The target is a MarR family winged helix-turn-helix transcriptional regulator from Marinicella.

Target sequence: MNQPNANTQTLIQLWTQTNALVRQLDAHLGAVHGLGFAEYMALHHLNAAPQLMLRRIDLARVLCRSASGVTKMLNPMEKVGLVSKQVNPRDARVSLVKLTAAGLRSYQQANNSLNQLSAGVFQHLDTADAEQLHGLLSGLST

Starting antibody Fv, with its heavy chain (HC) and light chain (LC) each numbered sequentially: VH: QVQLLESGAVLARPGTSVKISCKASGFFIDLYTMHWVKQRPGQGLEWIGGNDQVFGTTMYDPKFQGRVTITADTSTSTVFMELSSLRSEDTAVYYCARFEYGAFNYWGQGTLVTVSS VL: DIQMTQSPSSLSASVGDRVTITCKASQDIDKFLSWYQQKPEKAPKSLIYYTDFLADGVPSRFSGSGSGTDYTLTISSLQPEDFATYYCLQSYSDLLTFGGGTKVEIK

A model of the two together, with the target as the first chain:
């Protein structure tokens, strides 16, 4: 009686496809670059930031993780030199995360692999379809 | 394949405003920080500001704070710069540029703004 | 605010010469320095990012080096198409600053 409506069915498909894609990306990034996709996304957001730096709380927000979850991810990344922890010079209680030289290189190399993988993922969609999909996803309320 | 196409040259009077555009093709601007750079005739490059689409934040060089507004329309893949209270020293070429890997890897062709009375 | 001092402001050189251009930052910029080439009435072109990574399509005669406050662009054997103005940019801080430029002219 209370079956998923069309919007709910669409959310289920989105969840299914997203998780399948993330698993595929995780496996490839792990095998080739020693990165999980969550770590790649952290590097991506740091690279997109104007100073290559974000507050830890902001990074947690864009990664859709708890503060403790981000800390657990960042600790190993810092140990291998991909990111560094810094203090806000105007407020020493604010934790900042900055992309390092090694992190920038790792992000660049991972993008080469992801660009090849994504060509396969989109092989049945033309450029117009892919652009439309991007715009439709941007229209979702989150 | 990445291209940044800026709007055409503008002739403006002192005290007015100008809004110039930068249309991106070959990428989605909502994944990048987009910036504007000024170059007066015979002079060097001067950073104006940048807009981060992910966080919706904008940073400006203090010299332009209060006179410049950088905005974006992700649905049209277009970034804008509006400069108000124009002066003769605002006569310059204005470039848009994409920021990635700590650098400006792609540039628009430049928009000449001429301010004359 | 990080100041970038670029030197020399101009130089004259012949085809085949080795050319060196330097940028000095007012503080440590942790290798977040890029180099650009600009020809008259053209947009700047990216040459090098993050101190020593060559941008796509840039000839291998261009190289970058440096650390801390001191950075260098080198052209190992100057070609006719290399006569241009060169700029450095620091991207360590949220307030980006260019060097003053170096004009490379035919001797």
């Amino acid at each position: 009686m209370n079956q998923p409506n069309a919007n709910t069915q669409t959310l289920i498909q989105l969840w299914t496809q997203t998780n399948a894609l993330v698993r595929q990306l995780d496996a490839h990034l792990g095998a080739v670059h020693g990165l999980g996709f969550a770590e790649y996304m952290a590097l991506h957001h740091l690279n997109a930031a104007p100073q290559l730096m974000l507050r830890r709380i902001d990074l947690a927000r864009v990664l859709c993780r708890s503060a403790s979850g981000v800390t657990k991810m960042l600790n190993p990344m810092e140990k291998v030199g991909l990111v560094s922890k810094q203090v806000n010079p105007r407020d020493a209680r604010v934790s900042l995360v900055k992309l390092t030289a090694a992190g920038l290189r790792s992000y660049q190399q991972a993008n080469n692999s992801l660009n090849q993988l994504s060509a396969g993922v989109f092989q049945h969609l033309d450029t117009a379809d892919a652009e439309q999909l991007h715009g439709l996803l941007s229209g979702l309320s989150t | 394949q990445v291209q940044l196409l800026e709007s055409g040259a503008v002739l403006a009077r002192p005290g007015t405003s100008v809004k110039i555009s930068c249309k991106a093709s070959g990428f989605f601007i909502d994944l990048y920080t987009m910036h504007w750079v000024k170059q007066r005739p015979g002079q060097g490059l001067e950073w104006i500001g940048g807009n981060d689409q992910v966080f919706g934040t904008t940073m400006y060089d203090p010299k332009f704070q209060g006179r410049v507004t950088i905005t974006a329309d992700t649905s049209t893949s277009t970034v804008f710069m509006e400069l108000s209270s124009l002066r003769s020293e605002d006569t310059a070429v204005y470039y848009c540029a994409r920021f990635e890997y700590g650098a400006f890897n792609y540039w628009g062709q430049g928009t000449l703004v001429t301010v004359s009375s | 605010d990080i100041q970038m001092t670029q030197s020399p402001s101009s130089l004259s050189a012949s085809v085949g010469d080795r050319v060196t251009i330097t940028c000095k930052a007012s503080q440590d910029i942790d290798k977040f320095l890029s180099w650009y080439q600009q020809k008259p009435e053209k947009a700047p072109k990216s040459l090098i990012y993050y101190t020593d990574f060559l941008a796509d399509g840039v000839p291998s005669r261009f190289s970058g080096s440096g650390s801390g406050t001191d950075y260098t662009l080198t052209i190992s054997s100057l070609q006719p198409e290399d006569f241009a103005t060169y700029y450095c940019l620091q991207s360590y801080s949220d307030l980006l600053t260019f060097g003053g430029g170096t004009k490379v002219e035919i001797k």

Every structure and binding effect here is a model's informed guess, and none has been measured.

The thing to know about HC Met59Leu / LC Phe53Trp is that the pair is predicted to weaken the interaction. In the parent, LC Phe53 rests against target Arg105, while HC Met59 has no lasting contact. The model cannot place this candidate reliably, so there are no new contacts to explain the loss, and the parent stays.

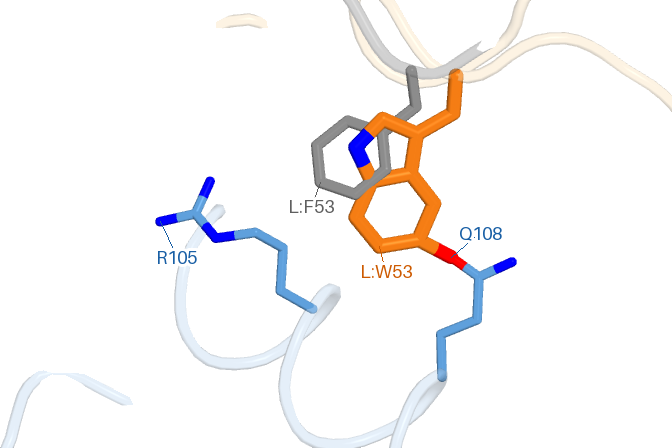
LC Phe53Trp near target Arg105 and Gln108, with the old side chain in gray, the new one in orange and target residues in blue. In every panel, a dashed line is a polar contact in that particular model; a bond that most other predictions lack is treated as absent in the text.

With LC Phe53Leu, the binder is expected to engage the target less readily. Its placement is again uncertain, but this substitution comes alone. A flat aromatic ring can lie along an arginine side chain, and branched leucine may be a poor substitute against target Arg105.

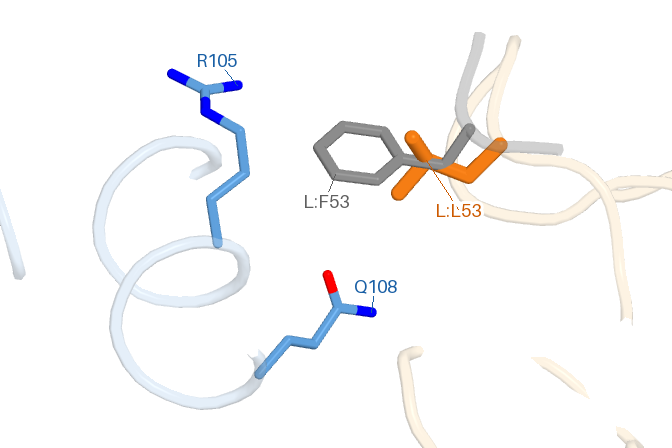
LC Phe53Leu beside target Arg105 and Gln108.

HC Phe28Asn / LC Tyr49Lys appears detrimental to predicted binding. The parent's HC Phe28 lies against target Glu131 and His134, and its framework residue LC Tyr49 hydrogen bonds to target Gln108. Both rings go at once and no dependable binding arrangement emerges, so the cost cannot be divided between them.

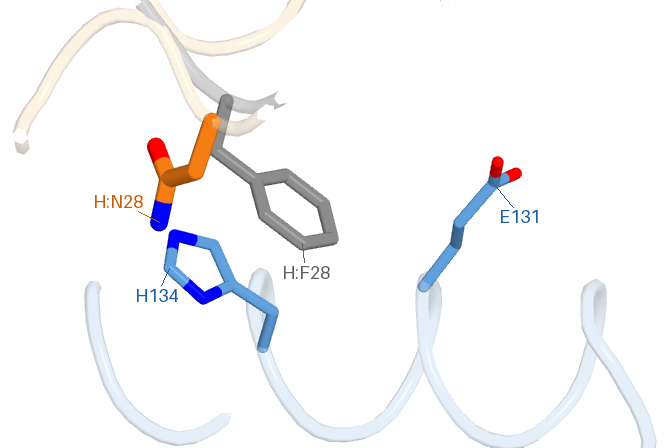
HC Phe28Asn, overlaid on the parent's pose, with target Glu131 and His134.

Predicted binding improves after HC Tyr101Ser. The tyrosine, in the third HC binding loop, leans on target Leu104, Tyr107 and Gln108 and makes a backbone hydrogen bond to target Asn47. Serine gives up that packing but bonds more extensively with Asn47, including backbone to backbone, and HC Phe55 gains contact with target Arg61. A small polar residue probably lets the loop settle closer to Asn47. This candidate becomes the parent.

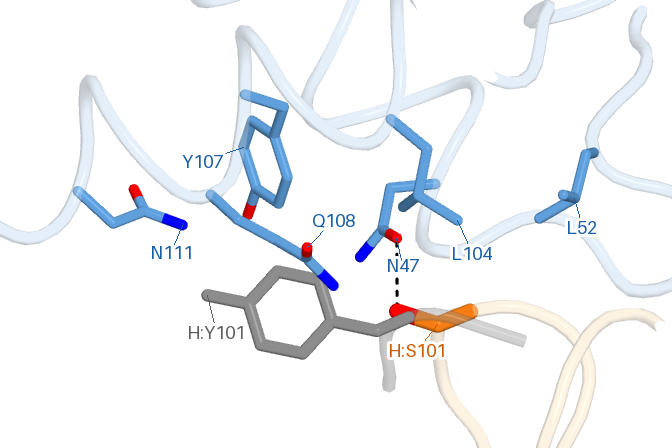
HC Tyr101Ser among target Asn47, Leu104, Tyr107 and Gln108.

From what the model says, LC Tyr49Lys / Tyr92Trp / Ser93Arg likely diminishes binding. LC Lys49 only grazes target Gln108, losing the tyrosine's hydrogen bond there and its packing on target Leu104. LC Trp92 trades a backbone hydrogen bond to target Gln51 for contact with target Met53 and Lys98, while LC Arg93 picks up a backbone bond to Gln51. Losing the ring at LC 49 is a plausible cause, though it is not tested alone, and the parent stands.

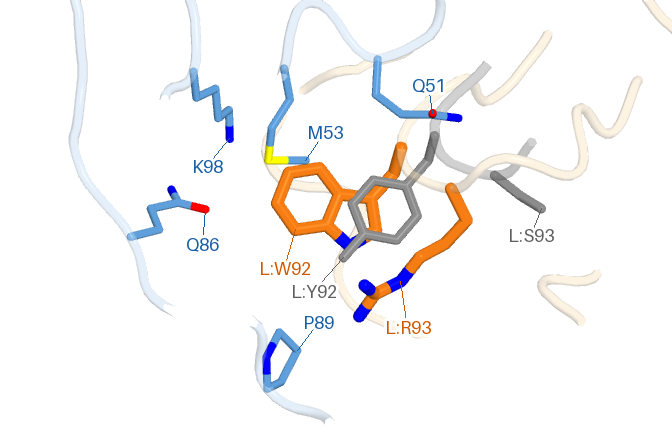
LC Tyr92Trp and Ser93Arg with target Gln51, Met53 and Lys98.

The main point about HC Asn105Ala is that it leaves the predicted interaction about where it was. Neither side chain keeps in touch with the target, which probably explains the tolerance. HC Phe99 gains contact with target Ala49 to no clear benefit, and the substitution is not kept.

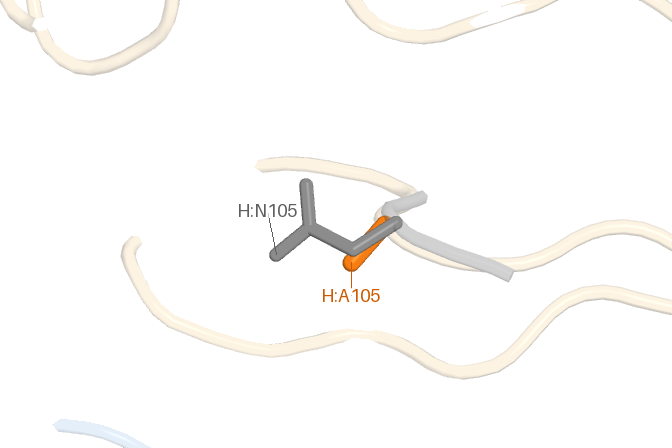
HC Asn105Ala, with no target residue close enough to draw.

Given LC Phe53Trp alone, the binder is predicted to bind less readily. In this parent, LC Phe53 spans target Ala101, Leu104 and Arg105. Tryptophan keeps the first two but loses Arg105, and new contacts from HC Val54 to target His45 and Val62 do not compensate. With leucine also faring worse, the site seems to suit phenylalanine's particular size and shape.

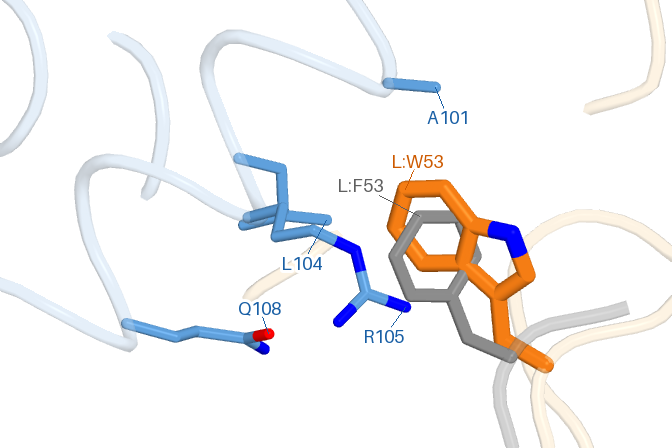
LC Phe53Trp against target Ala101, Leu104, Arg105 and Gln108.

HC Phe99His / Ser101Asn looks harmful to binding in the model. HC His99 preserves the packing on target Pro50 and adds a hydrogen bond to the backbone of target Ala48. HC Asn101 reaches target Leu104 and still bonds to target Asn47, but serine's backbone bonds are gone. Their loss may outweigh the gains, although the more polar ring at HC 99 could also contribute. Neither is kept.

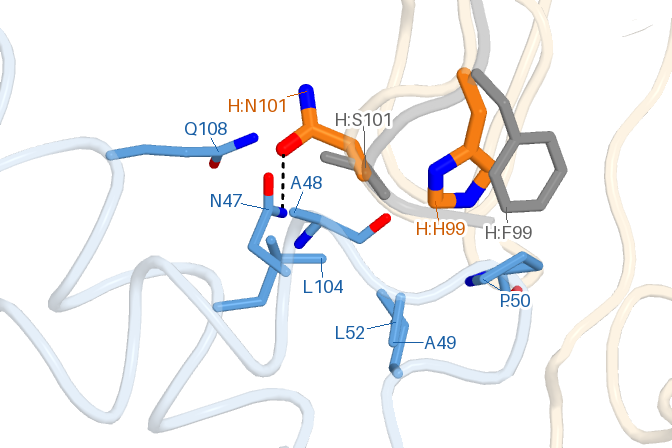
HC Ser101Asn and Phe99His around target Asn47, Ala48, Pro50 and Leu104.

Computed binding deteriorates after HC Asp30Leu / LC Tyr50Leu. Leucine at HC 30 cannot make aspartate's hydrogen bond to target His134, and at LC 50 the contact shifts from target Ala101 to target Leu52. HC Phe28 also loses target Glu131 and LC Tyr49 loses target Leu104, though HC Val54 gains target Val62. The interface seems to loosen in separate places, and the parent is retained.

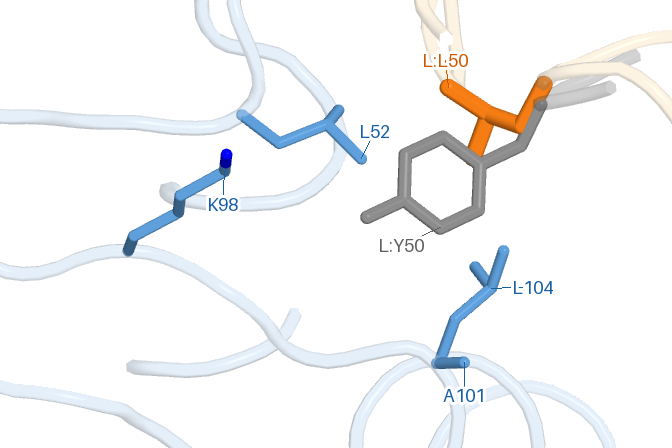
LC Tyr50Leu with target Leu52, Lys98, Ala101 and Leu104.

According to the model, HC Phe28Tyr / Leu31Gln likely enhances binding. HC Tyr28 keeps a ring against target Glu131 and His134. HC Gln31 brushes target His44, Ala48 and His134, where leucine brushed only Ala48. More polar side chains may suit this histidine-bearing surface, but the contacts change too little to explain the gain firmly. Both carry forward.

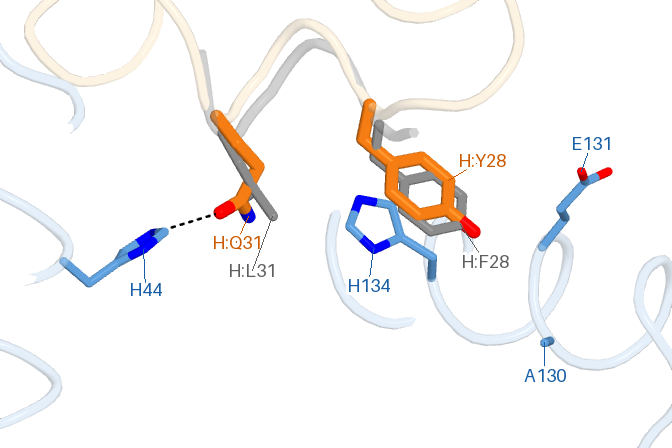
HC Phe28Tyr and Leu31Gln near target His44, Glu131 and His134.

What matters about HC Thr33Ile is that it hardly changes the predicted interaction. Both branched side chains sit against target Pro50, so threonine's hydroxyl seems unnecessary there. Elsewhere, LC Tyr50 loses contact with target Leu104. The parent stays as it is.

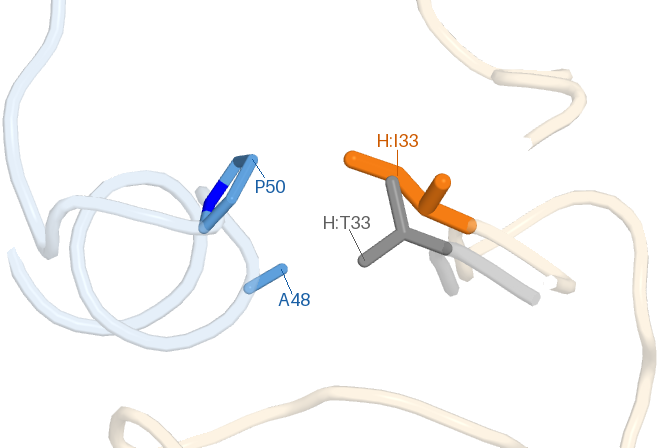
HC Thr33Ile beside target Ala48 and Pro50.

Carrying HC Phe99Val / LC Asp30Asn / LC Ser93Arg, the binder is expected to bind far less readily. In the parent, HC Phe99 covers target Pro50, LC Asp30 forms a salt bridge with target Lys98, and LC Ser93 skims target Gln51. The candidate shrinks the ring, removes the bridge's negative charge and adds a positive one. Any of these could hurt, and without a trustworthy placement none can be singled out.

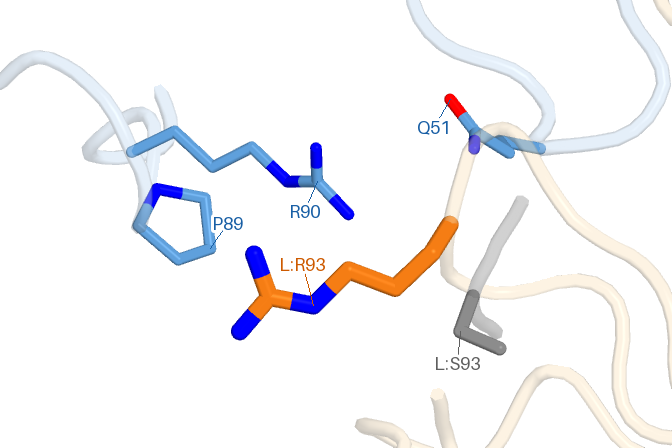
LC Ser93Arg near target Gln51, Pro89 and Arg90.

HC Thr33Ile / HC Asp52Tyr / LC Lys31Asp appears beneficial to predicted binding. HC Ile33 stays on target Pro50, and HC Tyr52 lays its ring on target Ala49 and Pro50, where aspartate had no stable contact. LC 31 stays out of contact either way. HC Glu100 gains a hydrogen bond to target Asn47, and target Leu104 now meets HC Ser101 in place of LC Tyr49. Since isoleucine alone made little difference, covering the nonpolar loop with tyrosine is the likeliest explanation, though the LC charge reversal may help. All three enter the parent.

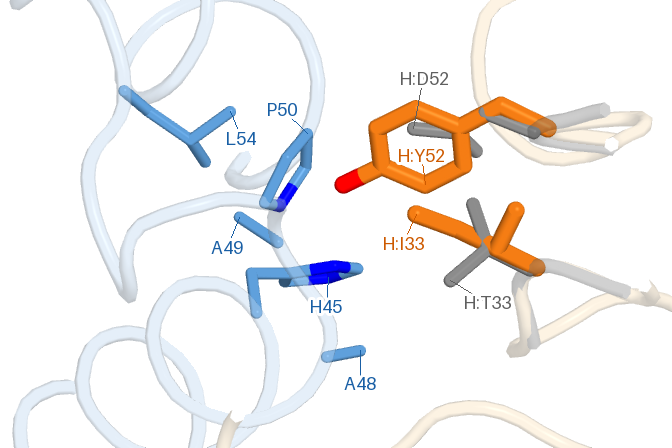
HC Asp52Tyr and Thr33Ile around target Ala48, Ala49 and Pro50.

Modelled binding falls sharply after HC Ser101Thr / LC Ser91Asn / LC Ser93Lys. HC Thr101 reproduces serine's contacts. LC Asn91, whose predecessor only grazed target Gln51, packs against target Pro50 and bonds to its backbone. LC Lys93 gains a backbone bond to Gln51 but brings its positive charge near target Arg90. LC Tyr49 regains target Leu104, while LC Phe53 loses it, HC Glu100 loses target Asn47 and LC Tyr92 loses Gln51. Charge repulsion and crowding are plausible causes, and the candidate is dropped.

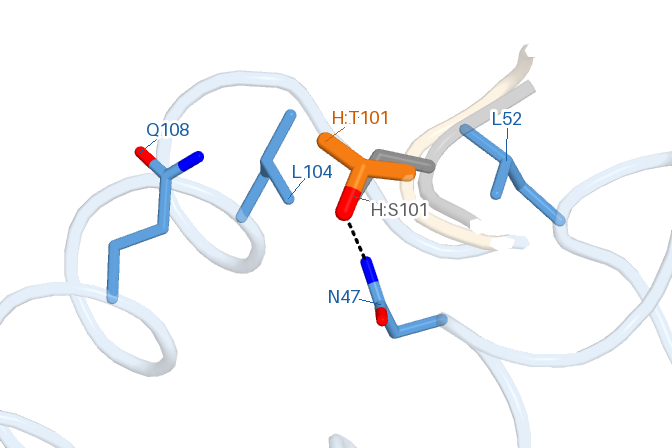
HC Ser101Thr with target Asn47, Leu52, Leu104 and Gln108.

By the model's account, HC Asp30Gln / LC Tyr49Phe likely has little effect on binding. The hydrogen bonds from these positions to target His134 and Gln108 disappear, as do HC Glu100's bond to target Asn47 and HC Tyr28's packing on target Glu131. LC Phe49 lightly touches target Leu104 and Gln108. New hydrogen bonds, from HC Tyr28 to the His134 backbone and from the HC Val54 backbone to target Arg61, may offset the losses. The parent is unchanged, but neither original side-chain bond looks indispensable.

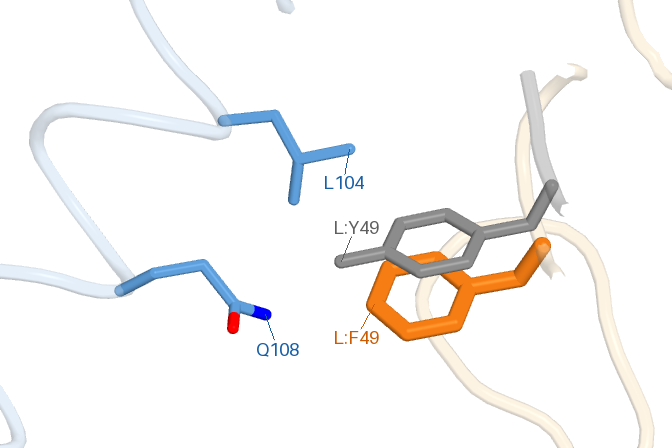
LC Tyr49Phe beside target Leu104 and Gln108.

The upshot of HC Tyr52Trp / LC Asp94Gly is a weaker predicted interaction. HC Trp52 extends the packing on target Ala49 and Pro50 to target Leu54, while LC Gly94 loses aspartate's hydrogen bond to target Gln51. HC Val54 and LC Tyr49 gain contacts, but HC Glu100 lets go of target Asn47 and HC Ser101 of target Leu104. The larger ring may shift the fit, or glycine may loosen its loop. Neither is kept.

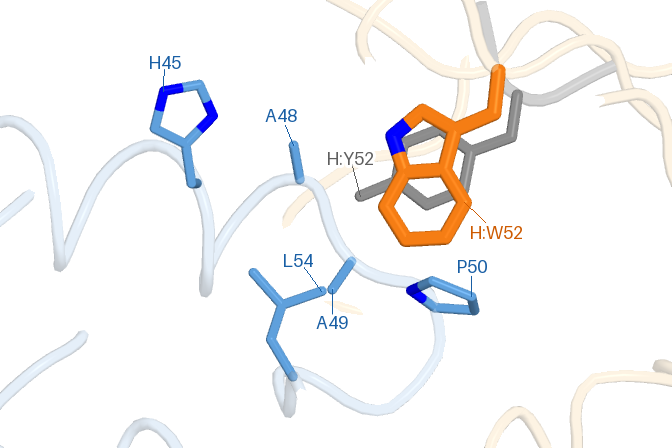
HC Tyr52Trp among target His45, Ala49, Pro50 and Leu54.

With HC Phe104Leu / LC Ser93Gly, the binder is expected to bind more readily. HC 104 has no persistent target contact before or after. LC Gly93 makes a backbone hydrogen bond to target Gln51, which serine only skimmed, while LC Asp94 loses its bond to Gln51 and HC Glu100 its bond to target Asn47. Arginine and lysine at LC 93 made a backbone bond too, so that alone is an incomplete explanation. Glycine may offer it without bulk or charge, or HC Leu104 may help indirectly. Both are kept.

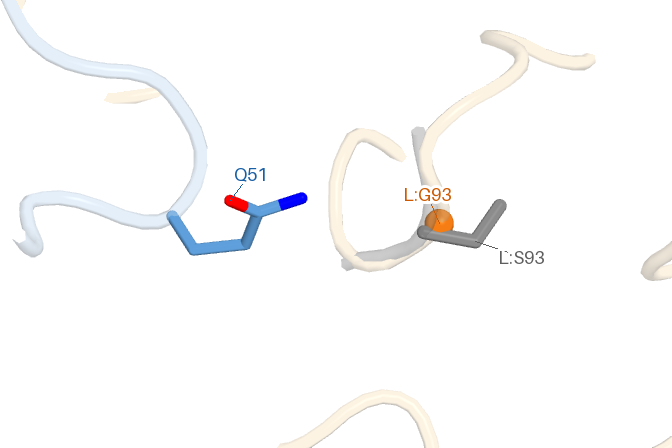
LC Ser93Gly next to target Gln51.

That candidate is the best overall, with a confidently modelled interface and far better predicted binding than the start. It carries HC Phe28Tyr / Leu31Gln / Thr33Ile / Asp52Tyr / Tyr101Ser / Phe104Leu and LC Lys31Asp / Ser93Gly.

Final sequence: VH: QVQLLESGAVLARPGTSVKISCKASGFYIDQYIMHWVKQRPGQGLEWIGGNYQVFGTTMYDPKFQGRVTITADTSTSTVFMELSSLRSEDTAVYYCARFESGALNYWGQGTLVTVSS VL: DIQMTQSPSSLSASVGDRVTITCKASQDIDDFLSWYQQKPEKAPKSLIYYTDFLADGVPSRFSGSGSGTDYTLTISSLQPEDFATYYCLQSYGDLLTFGGGTKVEIK

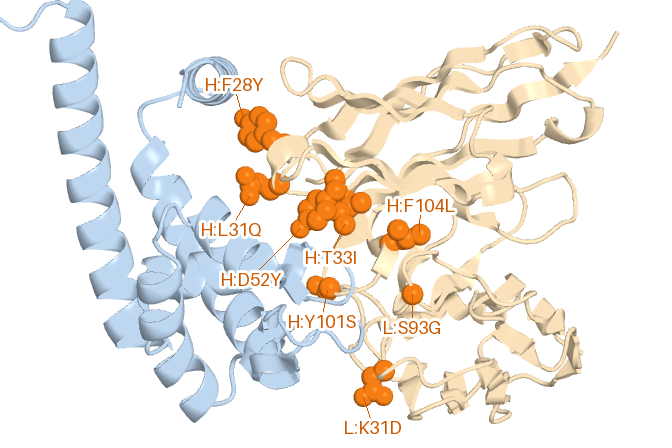
The final complex, with the target in pale blue, the binder in pale orange and side chains that differ from the start as orange spheres.

The predictions favor a binder that pairs aromatic packing with close backbone hydrogen bonds. The clearest evidence is for a small polar serine at HC 101, bonding to target Asn47, and phenylalanine at LC 53, lying across target Ala101, Leu104 and Arg105. Around them, the favored design covers target Ala49 and Pro50 with HC Tyr52, helped at Pro50 by HC Ile33, and sets HC Phe55 against target Leu54, Asp58, Arg61 and Val62. LC Phe32 and Tyr50 cover target Leu52, and LC Tyr49 reaches target Gln108. On the polar side, HC Tyr28, Asp30 and Gln31 meet target His134 and His44, LC Asp30 pairs with target Lys98, and the backbones of LC Tyr92 and Gly93 bond to target Gln51.

The predictions argue against leucine or tryptophan at LC 53. More tentatively, since these substitutions never came alone, they disfavor positive charge at LC 93 near target Arg90, enlarging HC Ser101 or Tyr52, replacing HC Phe99, neutralizing LC Asp30, and removing the rings at HC 28, LC 49 and LC 50.